# Editing a nanobody against a DUF393 domain-containing protein

Our target is a DUF393 domain-containing protein from Alphaproteobacteria.

Target sequence: MKKVFYDGNCPICKREIEVYKKLNQNKSIRWYNIYNNNKALKIINKSREECLKAFHVIDKNIIYKETDAFFILWKDIKYFRILYYLFNFKIIKFFLNFIYKIYANYRYNKLYKNK

Starting nanobody, numbered sequentially along the chain: QVQLQESGGGLVQAGGSLRLSCAVSGSSLRIDSADWYRQAPGKQRELVASLFATGTTNYADSVKGRFTITRDNAKNTVYLQMNSLKPEDTAVYYCHAPLLFLPNLNRSILYWGQGTQVTVSS

This is the structural model for those sequences.
């Protein structure tokens, strides 16, 4: 069973997760909002800051983060599996991860920098 | 074979101290972060201390001020210094840590150690 750790305080992130929840009707995934949930943080052995800065998924005792986490999640999400098969190549993932890091850093700073 | 190996457990009198160690055997894979858990007989396994990749630490309320988690990067080893031990600290202590599989820093594998017994007598 995959475990997904997401920022439920981020409106874009929350909307995205809601779409994934609807499309994952076989209940193969546990969803953890890490914003105000210390129990979830204990499962992944990551600080709140680390989980707010990047998307994380646990599968078979492997922790995936950033774009690798999205790709492992998409394998189990109806329609999004196509994205996995189309884009799961080393070069494409490297480029997407670079873009994701820029976006994720911008998103984190916008939401949490002034706290 | 890659595994986490705990050591430093044993029998100690109440008020005493022990230092547990957690090291990687069978490879040079790097410890990214680490937790110490403990499980007393008949109880659920509970988190005792965390050392995050950022260097930040966190402790269970029952051990705060008495236990300290540290790391020696040169030895690729994590320690749990346990001071002012009480009989209720008696448990099997487990190291739980993700090990980084280079070159992909976006992946790590969670390992459990086999555990080391700590017994605190009054």
């Amino acid at each position: 069973m995959k475990k997904v750790f997401y920022d439920g305080n981020c409106p874009i992130c929350k909307r995205e997760i809601e779409v994934y929840k609807k499309l994952n009707q076989n209940k193969s995934i546990r969803w953890y909002n890490i914003y105000n949930n210390n129990k979830a943080l204990k499962i992944i052995n990551k600080s709140r800051e680390e989980c707010l800065k990047a998307f994380h998924v646990i599968d078979k005792n492997i922790i995936y983060k950033e774009t690798d986490a999205f790709f492992i999640l998409w394998k189990d999400i109806k329609y999004f599996r196509i994205l996995y098969y189309l884009f799961n190549f080393k070069i494409i993932k490297f480029f997407l991860n670079f873009i994701y890091k820029i976006y994720a850093n911008y998103r984190y700073n916008k939401l949490y920098k002034n706290k | 074979q890659v595994q986490l190996q705990e050591s430093g457990g044993g029998l100690v009198q109440a008020g005493g101290s022990l230092r547990l160690s957690c090291a990687v055997s069978g490879s040079s894979l790097r410890i990214d972060s680490a937790d110490w858990y403990r499980q007393a007989p008949g109880k659920q396994r509970e988190l005792v201390a965390s050392l995050f990749a950022t260097g930040t630490t966190n402790y269970a309320d029952s051990v705060k001020g008495r236990f300290t988690i540290t790391r020696d990067n040169a030895k690729n080893t994590v320690y749990l210094q346990m001071n002012s031990l009480k009989p209720e600290d008696t448990a099997v202590y487990y190291c739980h840590a993700p090990l980084l599989f280079l070159p992909n820093l976006n992946r790590s594998i969670l390992y459990w150690g086999q555990g080391t017994q700590v017994t605190v007598s009054s």

Every structure and outcome here is a computed prediction, and none comes from measurement.

## 1. Leu110Phe

We begin with Leu110Phe in the binder's CDR3, where leucine rests against target Asn61 and Ile63 and shares a backbone hydrogen bond with Asn61. The predicted change in binding is a decrease. No reliable pose emerges, so we can only suspect that the rigid ring fits poorly here.

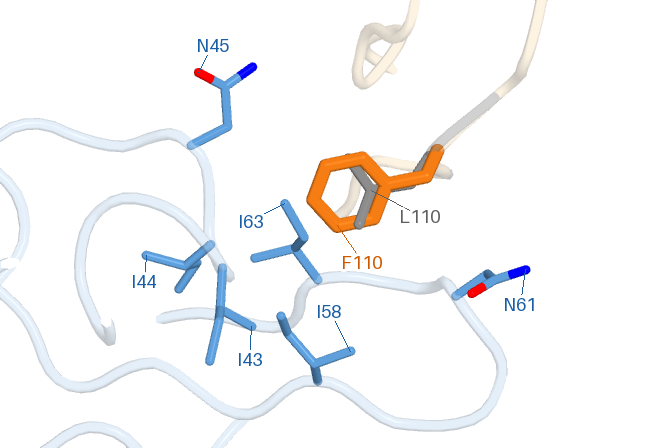
Leu110Phe near target Ile44, Asn61 and Ile63, with the old side chain gray, the new one orange and target residues blue. In every panel, a dashed line is a polar contact in that particular model; some don't hold up in repeat predictions, and the text doesn't count them.

## 2. Phe52Ser

Now to CDR2, where Phe52 lies against the target loop of Asn45, Lys46 and Ser47. After Phe52Ser, predicted affinity is lower. Again the binder's placement is uncertain, but serine plausibly offers too little surface to replace the ring.

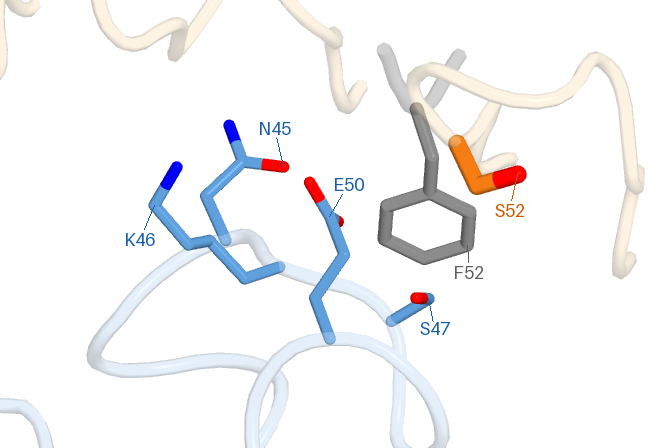
Phe52Ser beside target Asn45, Lys46 and Ser47.

## 3. Arg107Thr

Arg107Thr alters a CDR3 arginine that touches target Tyr64, forms a salt bridge with Asp68 and sits near the positive Lys93. The modelled grip stays about as it was, and we keep the parent sequence.

Threonine retains the Tyr64 contact, while binder Ile109 loses touch with target Ile62. Giving up both an attraction and a repulsion may roughly balance out.

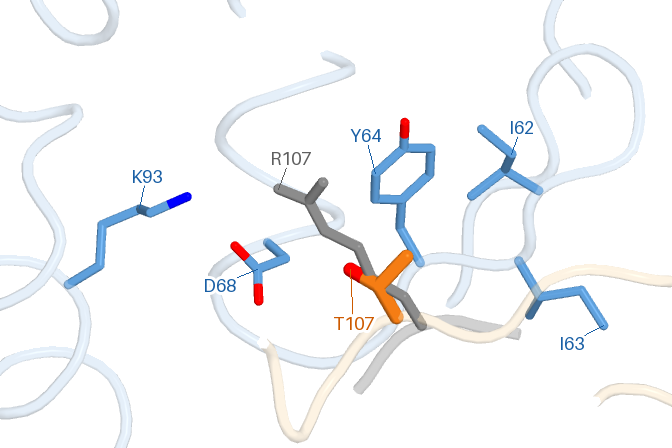
Arg107Thr with target Tyr64, Asp68 and Lys93.

## 4. Ile109Ala

Nearby in CDR3, Ile109 leans on target Ile62. We set the Ile109Ala variant against the parent sequence, and its predicted binding is superior, so we carry the edit forward.

Alanine only grazes target Asn61 and Ile62, so the contacts don't explain the gain. Perhaps a smaller side chain lets the loop settle more comfortably.

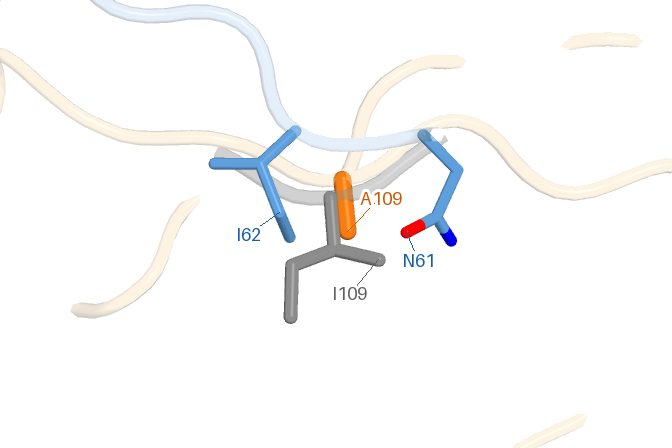
Ile109Ala beside target Asn61 and Ile62.

## 5. Asp35Ser

Asp35Ser changes a CDR1 aspartate that touches target Asn45. Here the computed change in binding is an increase, and the edit joins the parent sequence.

Serine makes a hydrogen bond to Asn45. A small, neutral hydroxyl probably suits this amide better than a carboxylate, which is costly to take out of water.

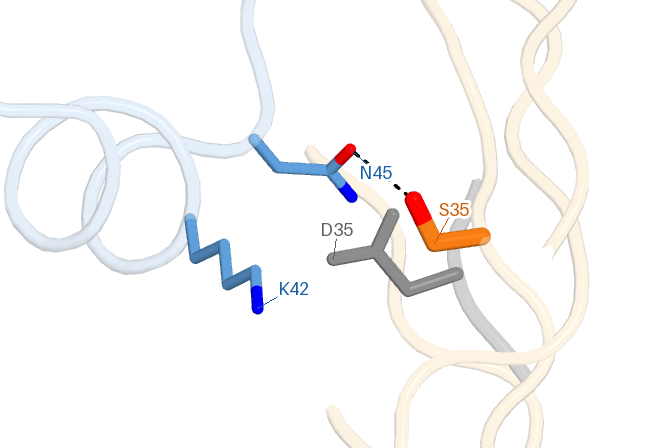
Asp35Ser with target Lys42 and Asn45.

## 6. Phe52Trp

Back in CDR2, we enlarge the ring that covers target Asn45, Lys46 and Ser47. After Phe52Trp, expected affinity is lower.

Tryptophan still reaches all three, but binder Thr54 loses its contact with target Glu50. The extra bulk may shift the neighboring part of CDR2 away.

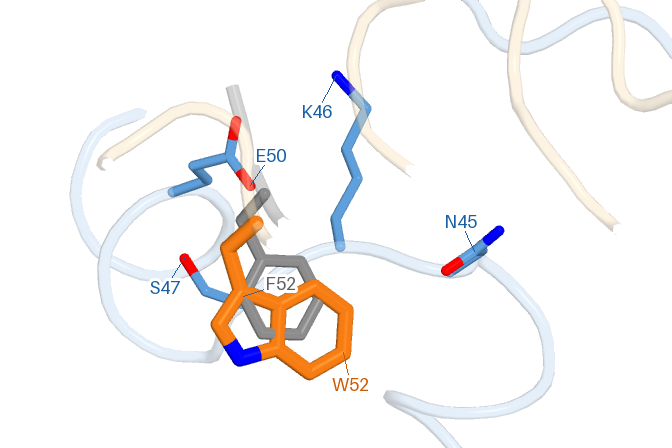
Phe52Trp with target Asn45, Lys46, Ser47 and Glu50.

## 7. Leu110Ser

In the current parent sequence, binder Leu110 touches target Ile44 and Ile63 and keeps its backbone bonding to Asn61. We apply Leu110Ser, and the predicted grip loosens.

Serine only brushes Asn61 and Ile63, and binder Ser33, His96 and Pro98 all lose their interactions with target Asn45. It seems too short to replace leucine's contacts, with effects that spread to the target loop.

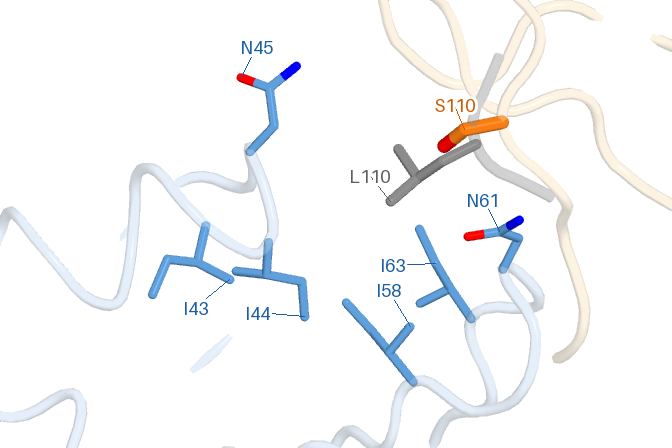
Leu110Ser among target Ile44, Asn45, Asn61 and Ile63.

## 8. Pro98Val

Pro98, in CDR3, sits against target Asn45. Compared with the parent sequence, the Pro98Val variant is predicted to bind better, and we keep it.

Valine holds the Asn45 contact and also reaches target Ile63, a hydrophobic pairing that may explain the gain. This comes even though binder Asp32 loses its salt bridge to target Lys46 and now lies near the negative Glu50.

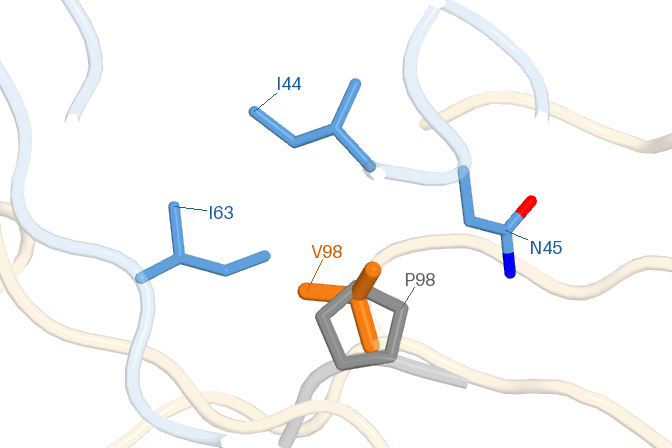
Pro98Val with target Ile44, Asn45 and Ile63.

## 9. Ala34Leu

Ala34Leu enlarges a CDR1 residue that has only a glancing contact with target Asn45. The predicted change is a large decrease in binding.

Leucine finds no lasting partner on the target. Binder Ser33, Phe52 and Thr54 lose contacts with target Asn45, Ser47 and Glu50, respectively. The Asp32 salt bridge returns, binder Ser50 bonds to Asn45 and binder Leu110 gains contact with target Asn61, but these don't compensate. The bulk probably reshapes the binding surface.

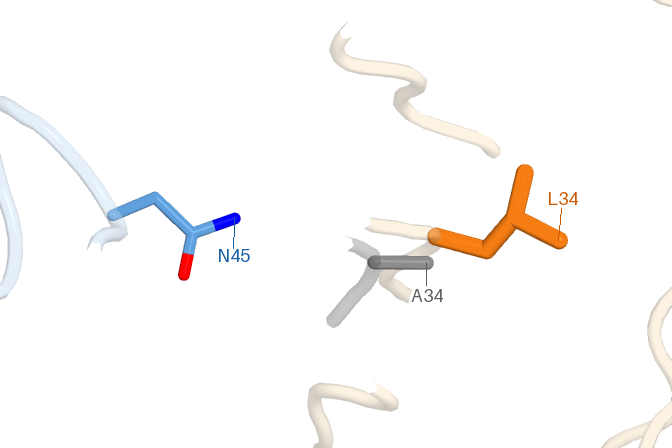
Ala34Leu near target Asn45.

## 10. Ser33Phe

Next door in CDR1, Ser33 hydrogen-bonds to the backbone of target Asn45. After Ser33Phe, modelled affinity is far lower.

The ring touches target Asn45 and Lys46, but it cannot make serine's bond. Binder Phe52 also loses Asn45, and binder Thr54 loses target Glu50. We can infer that a large side chain here crowds out CDR2.

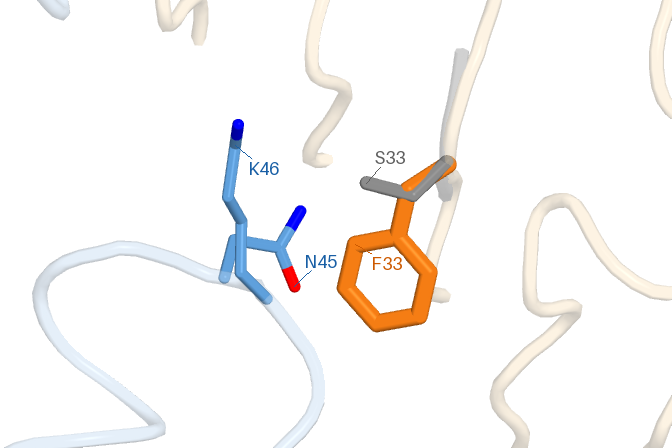
Ser33Phe against target Asn45 and Lys46.

## 11. Asp32Leu

Asp32Leu removes the CDR1 negative charge that sits near target Glu50. The predicted grip is essentially unchanged, and the parent sequence stands.

The like-charge pairing is gone, and leucine just skims target Lys46. That repulsion may have cost little, or leucine may bring a small cost of its own.

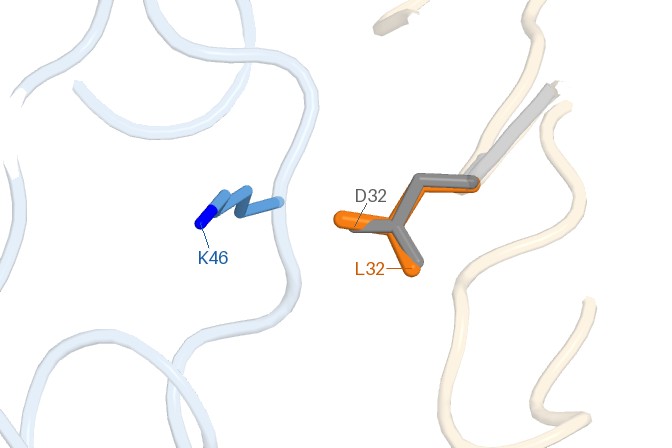
Asp32Leu near target Lys46.

## 12. Phe52Thr

Phe52Thr puts a small, branched side chain where the binder's ring meets target Asn45, Lys46 and Ser47. Against the parent sequence, this variant's computed binding is inferior.

Threonine keeps only Ser47. Binder Thr54 loses target Glu50, and binder Asn106 loses its hydrogen bond to target Glu66. Threonine appears too small to span the loop.

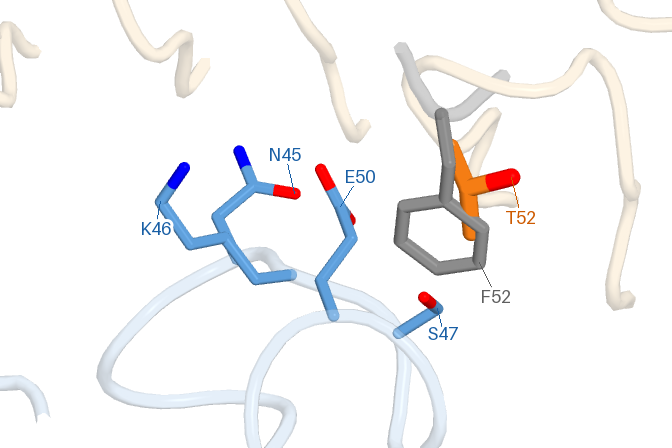
Phe52Thr beside target Asn45, Lys46, Ser47 and Glu50.

## 13. Phe52Asn

With Phe52Asn, we offer those same three target residues an amide in place of the CDR2 ring. The modelled effect is a large decrease in binding.

Asparagine makes only faint contact with Ser47. Binder Thr54 again loses Glu50, and binder Asn104 loses its hydrogen bond to target Asp68. Although this target loop is polar, it seems to prefer a broad surface to rest on.

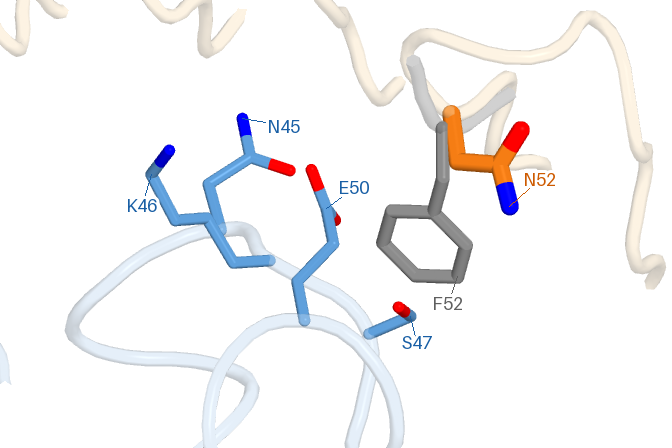
Phe52Asn near target Asn45, Lys46, Ser47 and Glu50.

## 14. Leu110Asn

We return to binder Leu110, with its contacts to target Ile44 and Ile63 and its backbone bonding to Asn61. After Leu110Asn, predicted affinity is about the same, so leucine stays.

Asparagine trades those interactions for hydrogen bonds to target Asn45 and the Ile44 backbone, and binder His96 gains contact with Asn45. Given the phenylalanine and serine results, this spot seems to want roughly leucine's size, with polar bonds able to stand in for hydrophobic contact.

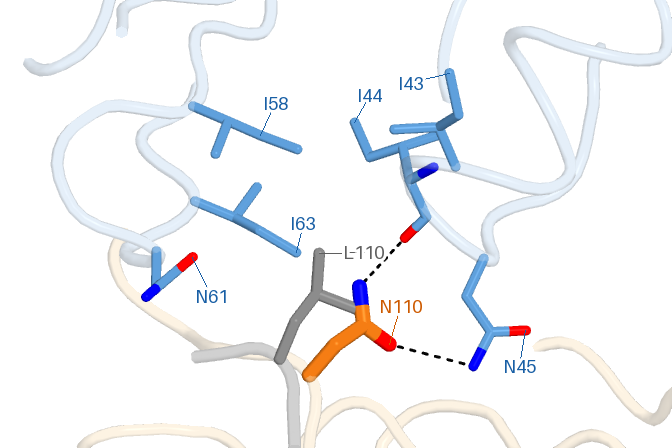
Leu110Asn among target Ile44, Asn45, Asn61 and Ile63.

## 15. Ser35Glu

Ser35Glu replaces the CDR1 serine that hydrogen-bonds to target Asn45. The binder's expected grip loosens.

Glutamate touches Asn45 without that bond, and binder Asn106 loses its bond to target Glu66. Both acidic residues have now fared worse than serine here, which suggests a preference for a small, uncharged partner.

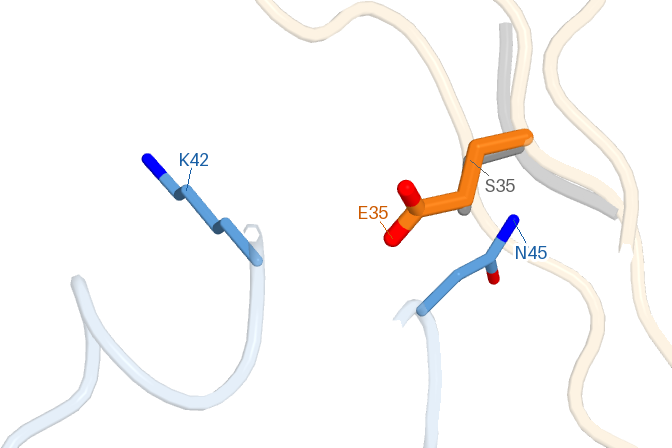
Ser35Glu with target Lys42 and Asn45.

## 16. Phe52Gly

Phe52Gly removes the whole CDR2 side chain that lies against target Asn45, Lys46 and Ser47. Set beside the parent sequence, the variant is predicted to bind far worse.

Glycine holds no consistent contact, and binder Thr54 and Asn104 lose target Glu50 and Asp68, respectively. Since tryptophan also fell short, phenylalanine probably supplies enough surface without excess bulk.

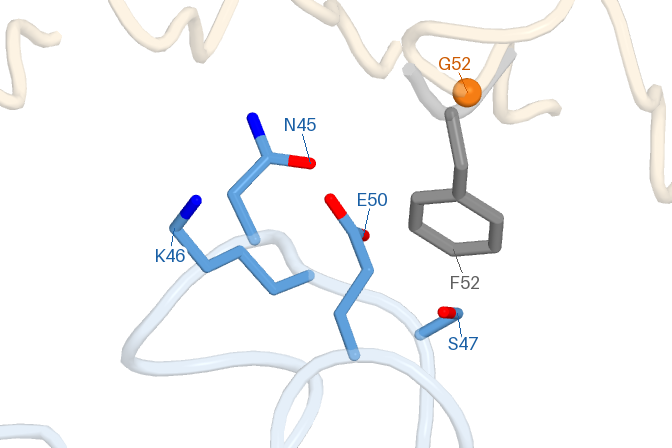
Phe52Gly near target Asn45, Lys46, Ser47 and Glu50.

## 17. Ser33Arg

Ser33Arg puts a long, positive side chain where the CDR1 serine bonds to the target's Asn45 backbone. The predicted change in binding is a large decrease.

Arginine touches target Asn45 and Lys46 and forms a salt bridge with Glu50, while binder Asp32 no longer sits near that like charge. Yet serine's bond is gone, and binder Phe52 loses Asn45 and Lys46. As with phenylalanine here, crowding seems to outweigh the new contacts.

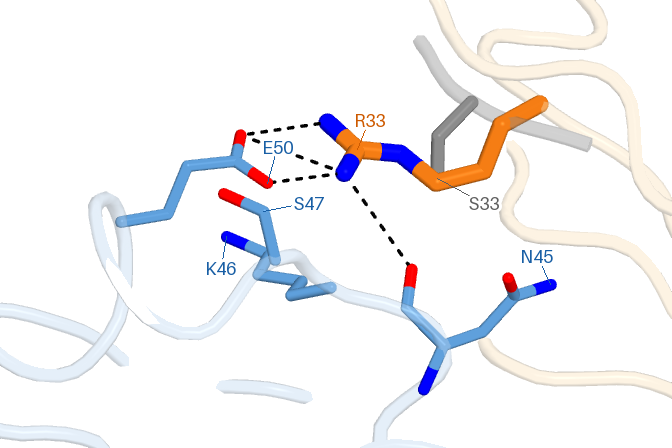
Ser33Arg with target Asn45, Lys46 and Glu50.

## What this target wants

Our best design is Asp35Ser + Pro98Val + Ile109Ala. It has a confidently modelled interface and is predicted to bind far better than the start.

Final sequence: QVQLQESGGGLVQAGGSLRLSCAVSGSSLRIDSASWYRQAPGKQRELVASLFATGTTNYADSVKGRFTITRDNAKNTVYLQMNSLKPEDTAVYYCHAVLLFLPNLNRSALYWGQGTQVTVSS

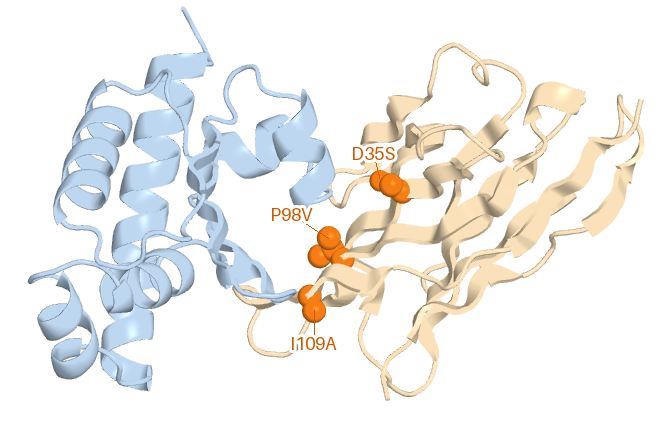
The whole final complex, with the target pale blue, the binder pale orange and the side chains changed from the start as orange spheres.

The predictions favor a close fit around target Asn45. On the binder, that means small hydrogen-bonding serines at 33 and 35, a compact alanine at 34, and His96 bonding through its backbone. Valine at 98 bridges target Asn45 and Ile63. Phenylalanine at 52 covers the loop from Asn45 to Ser47, and it outperforms all five replacements we tried.

A second patch pairs CDR3 with the target's strand and the residues beyond it. Binder Asn106, Ser108 and Leu110 make backbone hydrogen bonds to target Lys65, Ile63 and Asn61, while binder Asn104 bonds to Asp68. We never varied 104, 106 or 108, so their side-chain preferences remain open. The predictions favor alanine over isoleucine at 109 and a medium-sized leucine or asparagine at 110. The binder's charges at 32 and 107 appear dispensable.

Finally, the predictions argue against bulk at binder positions 33 and 34, acids at 35, either shrinking or enlarging the ring at 52, and phenylalanine or serine at 110. Even a new salt bridge appears to be a poor trade when it disrupts the fit around target Asn45.